# A nanobody against a Sphingomonadales zinc-ribbon domain-containing protein

Target sequence: MSRYVDGIPVPTCVFEAAAWHQTVRIRCACGHTAFHDPHGLWWLCRCRHWDDGFRALVPRFYCTRCLASLRRKVRPASIDVAKASATIYLPMPPDRVWKSEIRRFRG

Starting nanobody, numbered sequentially along the chain: QLQLVESGGGLVQAGGSMRLSCAASGSISGYLMGWHRQAPGKQRELVAAILDGATNYDDSVKGRFTISRDNTKNTVYLQMNSLKVEDTAVYYCARAVGFAVDFDYWGQGTQVTVSS

In silico complex, binder last:
């Protein structure tokens, strides 16, 4: 279920981020931050049969900077949305699949 | 999509040296690049990783192996010195981005065999 800040809905899952055209921001306590296009990230979740809620996704990921510098798989500190442009694009869903899903959501 | 092609493997005597190369079909700048190895009957293990200026090594290879990268050639290297029979394995180059579930692209591997 979406939450609201100042009456504006805020995405709480990757699908909502994609539907509302918001970049997904993943942050590590070490300061490393990644800006994901939500559509590819959603498709990853769909293919893996994962709950795409931001809280449910945290344990699925680890920081590549911490792996490189510390040789440790450190989980993200947070996953949320940002207005920043995405710089990471994972493989996209087939166009027909995405259009079918967004139609159900909106209609 | 991105392809990673390893080269430079082969047969070498213990105490010898070998340099592996991993040529990427696209940019590696800003990505975590790693060398993994898998010996027969063992799980694949991360040997060395590089992201920007940060590197790390498995304890079994520290001081003997050096990972490096040339972003203009989209190539990652693994210099292996003082090789031991225990280093015998298939070596794989791999890439991960941002925050990873796993390394998302893998090469086909190159065999390194160290004879006593």
């Amino acid at each position: 279920m979406s939450r609201y800040v100042d009456g504006i809905p805020v995405p709480t899952c990757v699908f909502e981020a994609a539907a509302w055209h918001q970049t997904v921001r993943i942050r590590c306590a070490c300061g490393h931050t990644a800006f994901h296009d939500p559509h590819g990230l959603w498709w990853l979740c769909r293919c893996r049969h994962w709950d795409d809620g931001f809280r449910a996704l945290v344990p699925r990921f680890y920081c590549t900077r911490c792996l490189a510098s510390l040789r440790r798989k450190v989980r993200p500190a947070s996953i949320d949305v940002a207005k920043a442009s995405a710089t990471i694009y994972l493989p996209m869903p087939p166009d027909r699949v995405w259009k079918s899903e967004i139609r159900r959501f909106r209609g | 999509q991105l392809q990673l092609v390893e080269s430079g493997g082969g047969l070498v005597q213990a105490g010898g040296s070998m340099r592996l190369s991993c040529a990427a079909s696209g940019s590696i700048s800003g990505y975590l690049m790693g060398w993994h190895r898998q010996a027969p009957g063992k799980q694949r293990e991360l040997v060395a990783a590089i992201l920007d200026g940060a590197t790390n090594y498995d304890d079994s290879v520290k001081g003997r192996f050096t990972i490096s990268r040339d972003n203009t050639k989209n190539t990652v290297y693994l210099q292996m010195n003082s090789l031991k029979v225990e280093d015998t394995a298939v070596y794989y180059c791999a890439r991960a981005v941002g925050f990873a579930v796993d390394f998302d692209y893998w090469g086909q591997g190159t065999q390194v065999t160290v004879s006593s």

All structures and effects on binding were computed with a structure prediction model, and none was measured.

## CDR3 and the neighbouring loops

The first mutant combined L32I, A96Y and F103W, and was predicted to be highly unfavorable to binding compared with the starting design, the initial reference. In CDR1, L32 had rested on target T64, L67 and A68, while A96 and F103 in CDR3 only grazed the surface. The mutant could not be placed reliably, leaving the cause unclear.

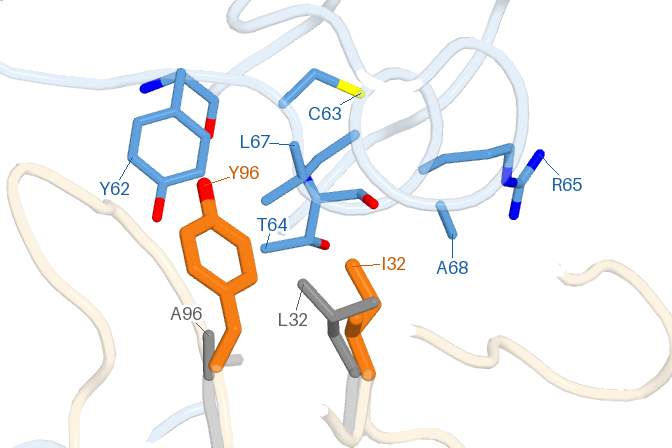
L32I and A96Y laid onto the earlier pose near target T64, L67 and A68, with old side chains gray, new ones orange and target residues blue. Only one of the repeated predictions is pictured each time, with dashes for its possible hydrogen bonds; some don't hold up in repeat predictions, and the text doesn't count them.

For F99L with D102F, both in CDR3, the computed verdict was a large loss. Binder F99 had sat in a pocket lined by target I26, C28, H32, F61, C63 and their neighbours, whereas D102 merely brushed target Y62. No dependable pose emerged. Leucine may have underfilled the pocket, although the swaps were not separated.

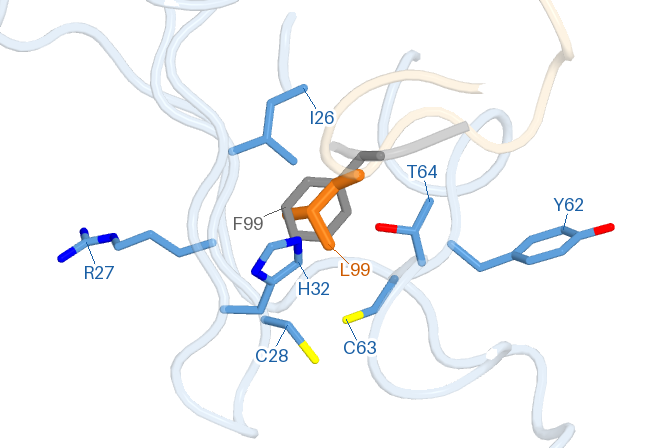
F99L among target I26, C28, H32 and C63.

A mutant carrying L51E and A54Y in CDR2 and G98S in CDR3 was predicted to bind more strongly, and became the reference. E51 kept leucine's packing on target T64 and R65, adding hydrogen bonds to both and a salt bridge to R65. Y54 reached that arginine as well as target A68 and S69. S98 traded glycine's backbone hydrogen bonds for packing and a side-chain bond to target H32. Any of these could have contributed.

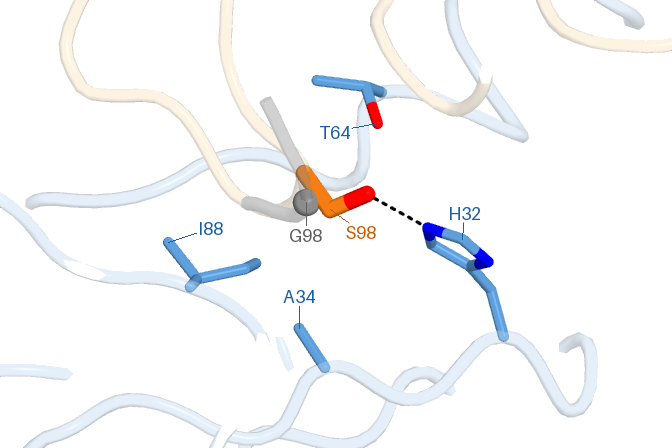
G98S beside target H32, A34 and T64.

## The CDR3 tip at target H32 and Y62

Placed in this reference, A100V appeared unfavorable in the model. Like alanine, valine packed against target Y62 and made a backbone hydrogen bond with it, but binder S98 lost its bond to target H32. The branched side chain may have nudged the loop.

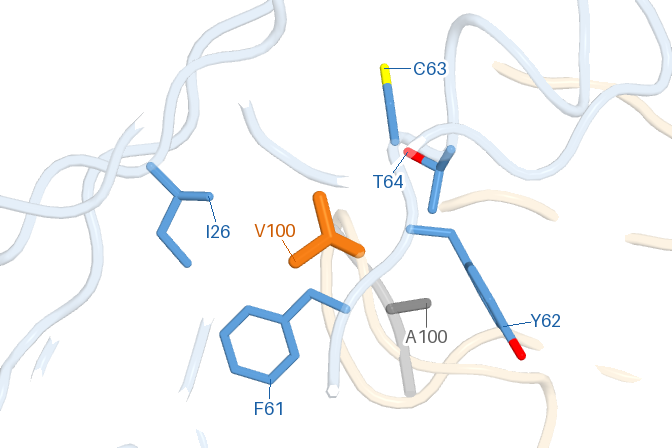
A100V near target F61, Y62 and T64.

Reverting S98G alone gave a predicted loss. Glycine made a backbone hydrogen bond to target T64 but gave up serine's packing and bond to target H32. This isolated serine as useful in the reference, probably because its small hydroxyl-bearing side chain suited the histidine.

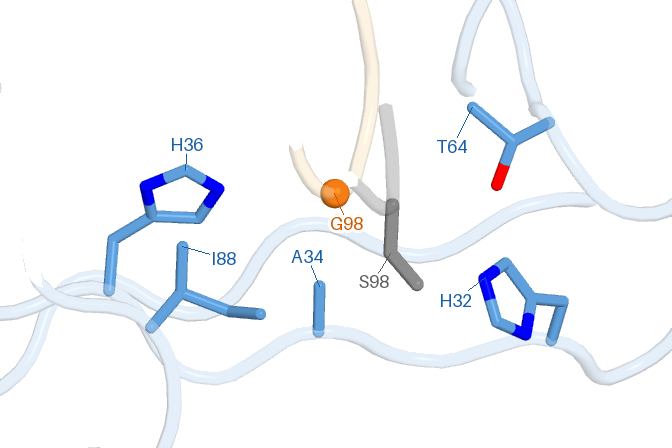
S98G near target H32, H36 and T64.

With Y54S, S98K and V101A, the binder was expected to bind more weakly than the reference. K98 found packing on target H32, A34 and I88. However, S54 no longer reached target R65, A101 kept target W50 but lost F61, and binder E51 lost its salt bridge. Trimming side chains plausibly cost more than lysine could return.

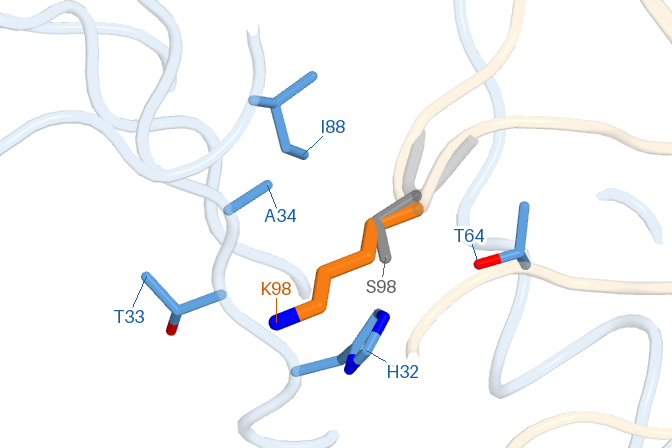
S98K beside target H32, A34 and I88.

## CDR2 and the flanks of CDR3

Together, E51D, A100V and F103D looked highly unfavorable in the prediction. There was no trustworthy pose to inspect. The shorter acid at 51 might have fallen short of target T64 and R65, and aspartate was an unlikely substitute for F103 against target L67. A100V had already been unfavorable alone.

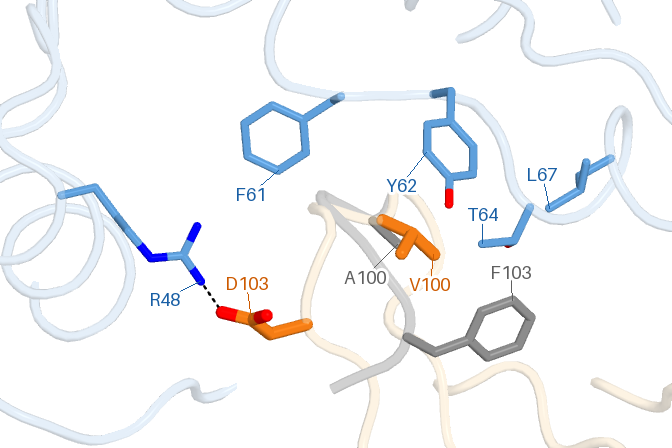
A100V and F103D with target R48, Y62 and L67.

The computed call on Y54E, V97I and S98F was a large loss. In the reference, Y54 lay along the target helix at R65, A68 and S69, V97 touched target I88 and L90, and S98 bonded to target H32. The mutant's placement was uncertain, so crowding in CDR3 and lost aromatic packing in CDR2 remained guesses.

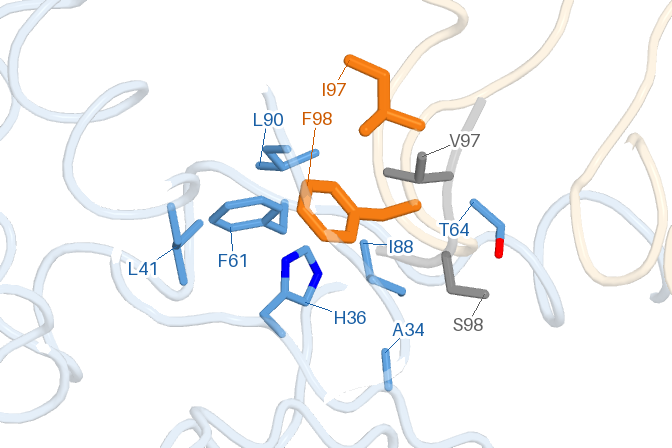
S98F and V97I laid onto the earlier pose near target A34, H36, I88 and L90.

The mutant with E51L, V97T and D102E was modelled as a weaker binder than the reference. L51 still packed on target T64 and R65 but could not make glutamate's polar bonds, and binder D52 also lost its salt bridge to R65. T97 gave up packing on target I88 and L90, and binder S98 switched to backbone bonding. A new salt bridge from E102 to target R48 apparently did not compensate.

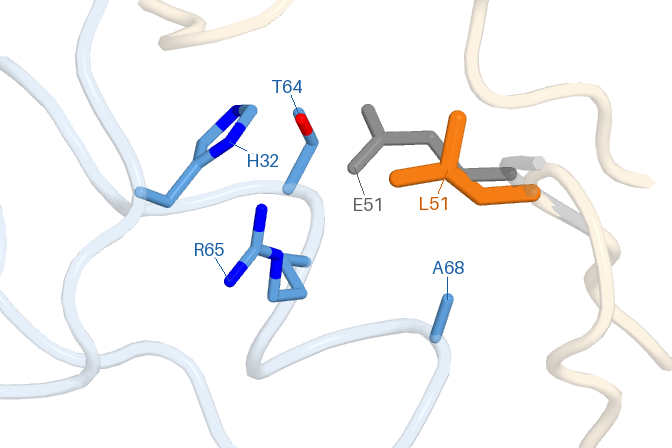
E51L against target T64, R65 and A68.

On its own, A96D in CDR3 was predicted to be highly unfavorable. Alanine had only skimmed target Y62 and T64, and the mutant had no reliable pose. Such light contacts did not explain the result, though a carboxylate here may have been poorly solvated or disturbed the loop's base.

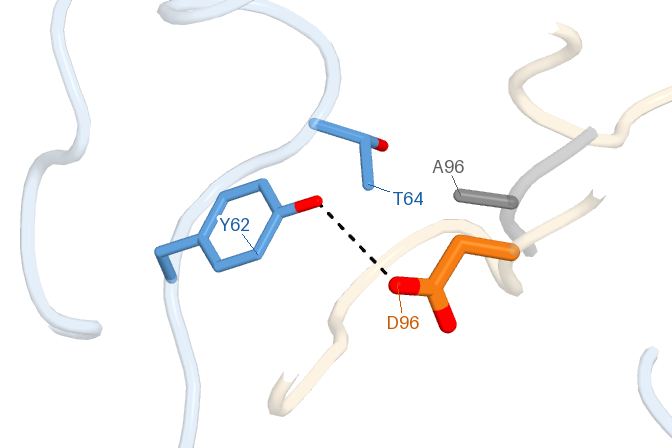
A96D near target Y62 and T64.

For A100L, the computed verdict was a loss. Leucine made only glancing contact with target F61, Y62 and T64, and alanine's backbone bond to Y62 disappeared, although binder D104 gained a salt bridge to target R48. Taken with valine, this suggested that the loop sat best with a small residue at 100.

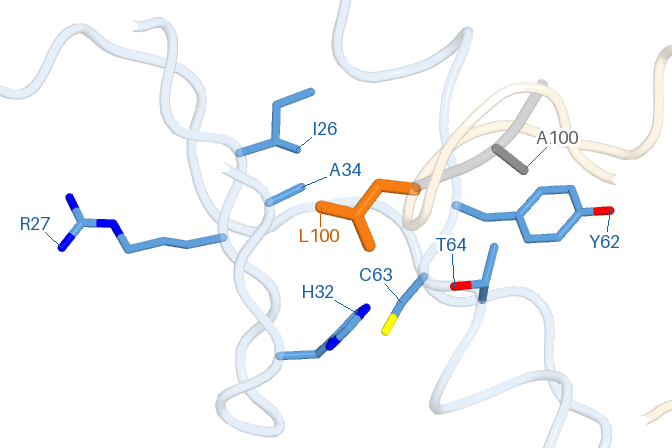
A100L near target Y62, C63 and T64.

## CDR2 along the target helix and R71

Pairing N56S with D58Y in CDR2 gave stronger predicted binding, and this mutant became the reference. S56 kept asparagine's hydrogen bonds to the backbone of target L67 and A68, but not its bond to R71. Y58 replaced a salt bridge to that arginine with packing, which an aromatic ring can do well. Binder T55 gained a backbone bond to target A68, S98 a bond to target T64, and F99 contact with target Y62, so the pair may have improved the overall seating.

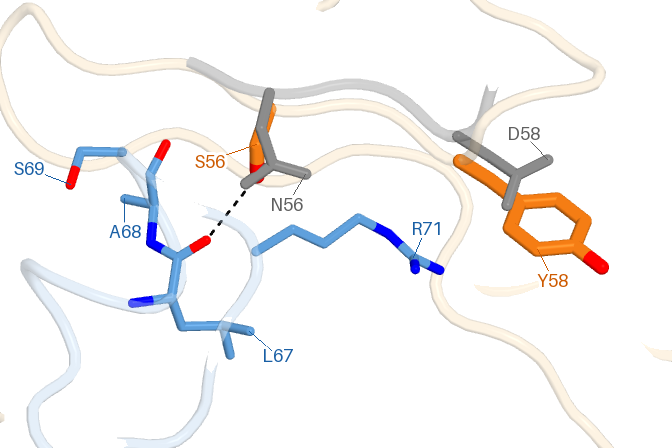
N56S and D58Y beside target L67, A68 and R71.

In the new reference, the reversions E51L, Y54A and Y58D were computed to be unfavorable. D58 recovered its salt bridge to target R71, but L51 lost the polar bonds to target T64 and R65, and A54 no longer reached R65. Binder S98 again fell back on backbone bonds. A looser hold on R65 was a plausible cause, though not an isolated one.

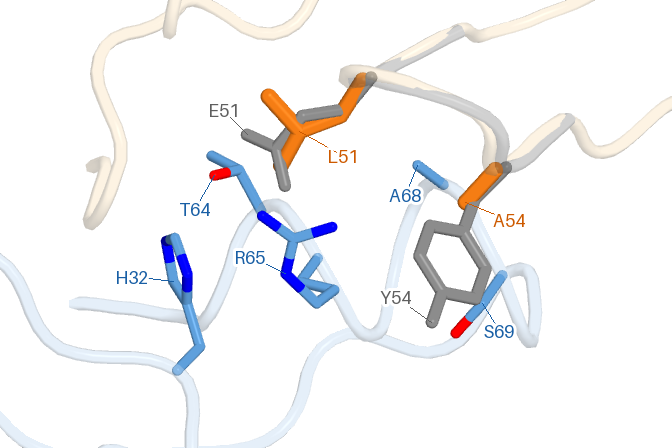
E51L and Y54A along target T64, R65, A68 and S69.

S56L with Y58D came out as a large predicted loss. S56 had bonded to the target backbone at L67 and A68, and Y58 had leaned on target R71; the mutant found no convincing pose. Since earlier designs had docked with D58, suspicion fell on leucine, which is bulkier than serine and has no side-chain hydrogen-bond donor.

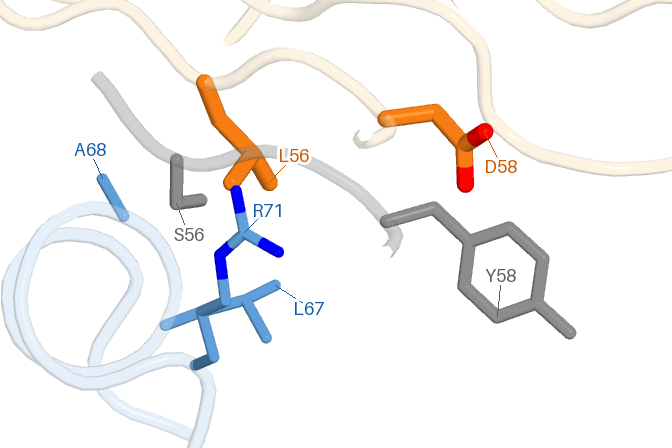
S56L and Y58D near target L67, A68 and R71.

## The target pocket and the base of CDR3

The single swap F99R was predicted to bind far more weakly than the reference. Arginine lost all of phenylalanine's pocket packing and made only backbone bonds to target T64. Nearby, binder V97 lost target I88 and S98 lost its bond to target H32. The largely nonpolar pocket seemed ill suited to a flexible, charged side chain.

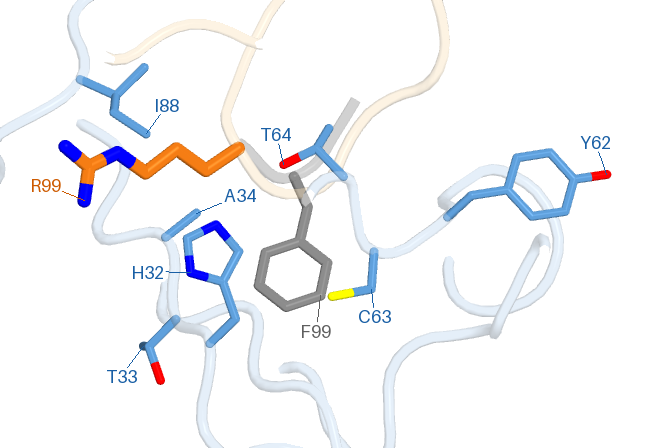
F99R near target H32, A34, Y62 and T64.

Introducing A96F with F99Y also appeared highly unfavorable in the model. F96 reached target L67, but Y99 retained only target F61 from the pocket, and binder E51 lost part of its hold on the helix. Either the added hydroxyl or the bulk at 96 could have displaced the loop.

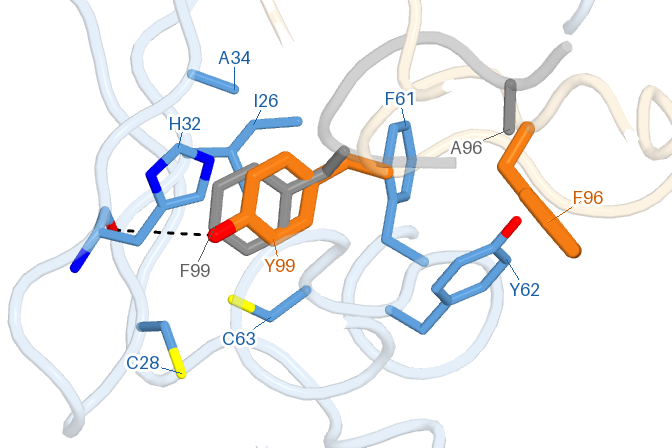
F99Y and A96F with target I26, H32, F61 and Y62.

For F103W alone, the computed verdict was a gain, and the swap was kept. Phenylalanine had packed on target L67, whereas tryptophan only brushed Y62 and L67, and binder L32 lost its L67 contact too. The contacts did not explain the improvement. It did suggest that L32I or A96Y had harmed the first mutant, although the background differed.

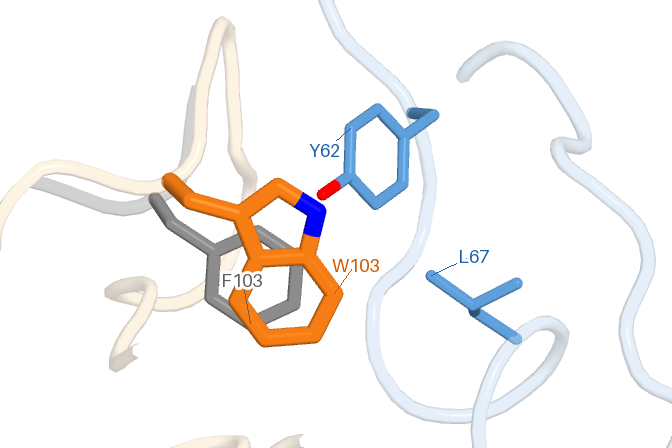
F103W beside target Y62 and L67.

## The whole interface

The best design carried L51E, A54Y, N56S, D58Y, G98S and F103W. It was predicted to bind far better than the start, with a confidently modelled interface.

Final sequence: QLQLVESGGGLVQAGGSMRLSCAASGSISGYLMGWHRQAPGKQRELVAAIEDGYTSYYDSVKGRFTISRDNTKNTVYLQMNSLKVEDTAVYYCARAVSFAVDWDYWGQGTQVTVSS

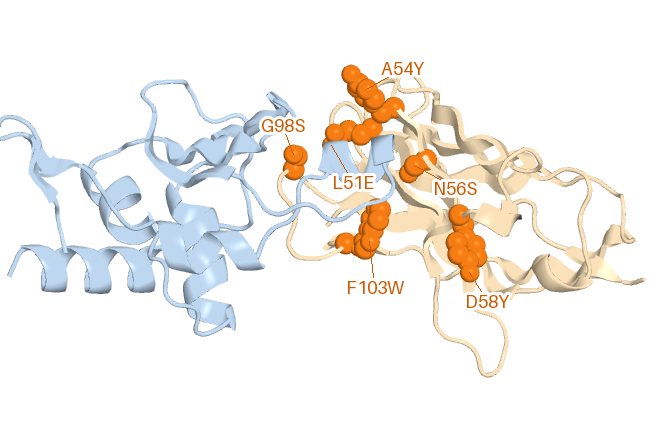
The final complex, with the target pale blue, the binder pale orange and side chains that differ from the start as orange spheres.

In CDR3, the predictions favored phenylalanine at 99 for the target pocket, flanked by serine at 98 for target H32 and alanine at 100 for backbone pairing with target Y62. Valines at 97 and 101 covered nonpolar patches at target I88/L90 and W50/F61, though neither was varied alone. Tryptophan was preferred at 103 for unclear reasons.

In CDR2, they favored glutamate at 51 and tyrosine at 54 around target R65, a small polar residue at 56 against the helix backbone, and tyrosine at 58 against target R71. These preferences all came from combined swaps.

The predictions argued against arginine at 99, aspartate at 96, glycine at 98 and larger side chains at 100. Less directly, they disfavored other replacements at 99 and bulk at 56 or 96. A new salt bridge elsewhere did not rescue mutants that gave up these packing contacts and hydrogen bonds.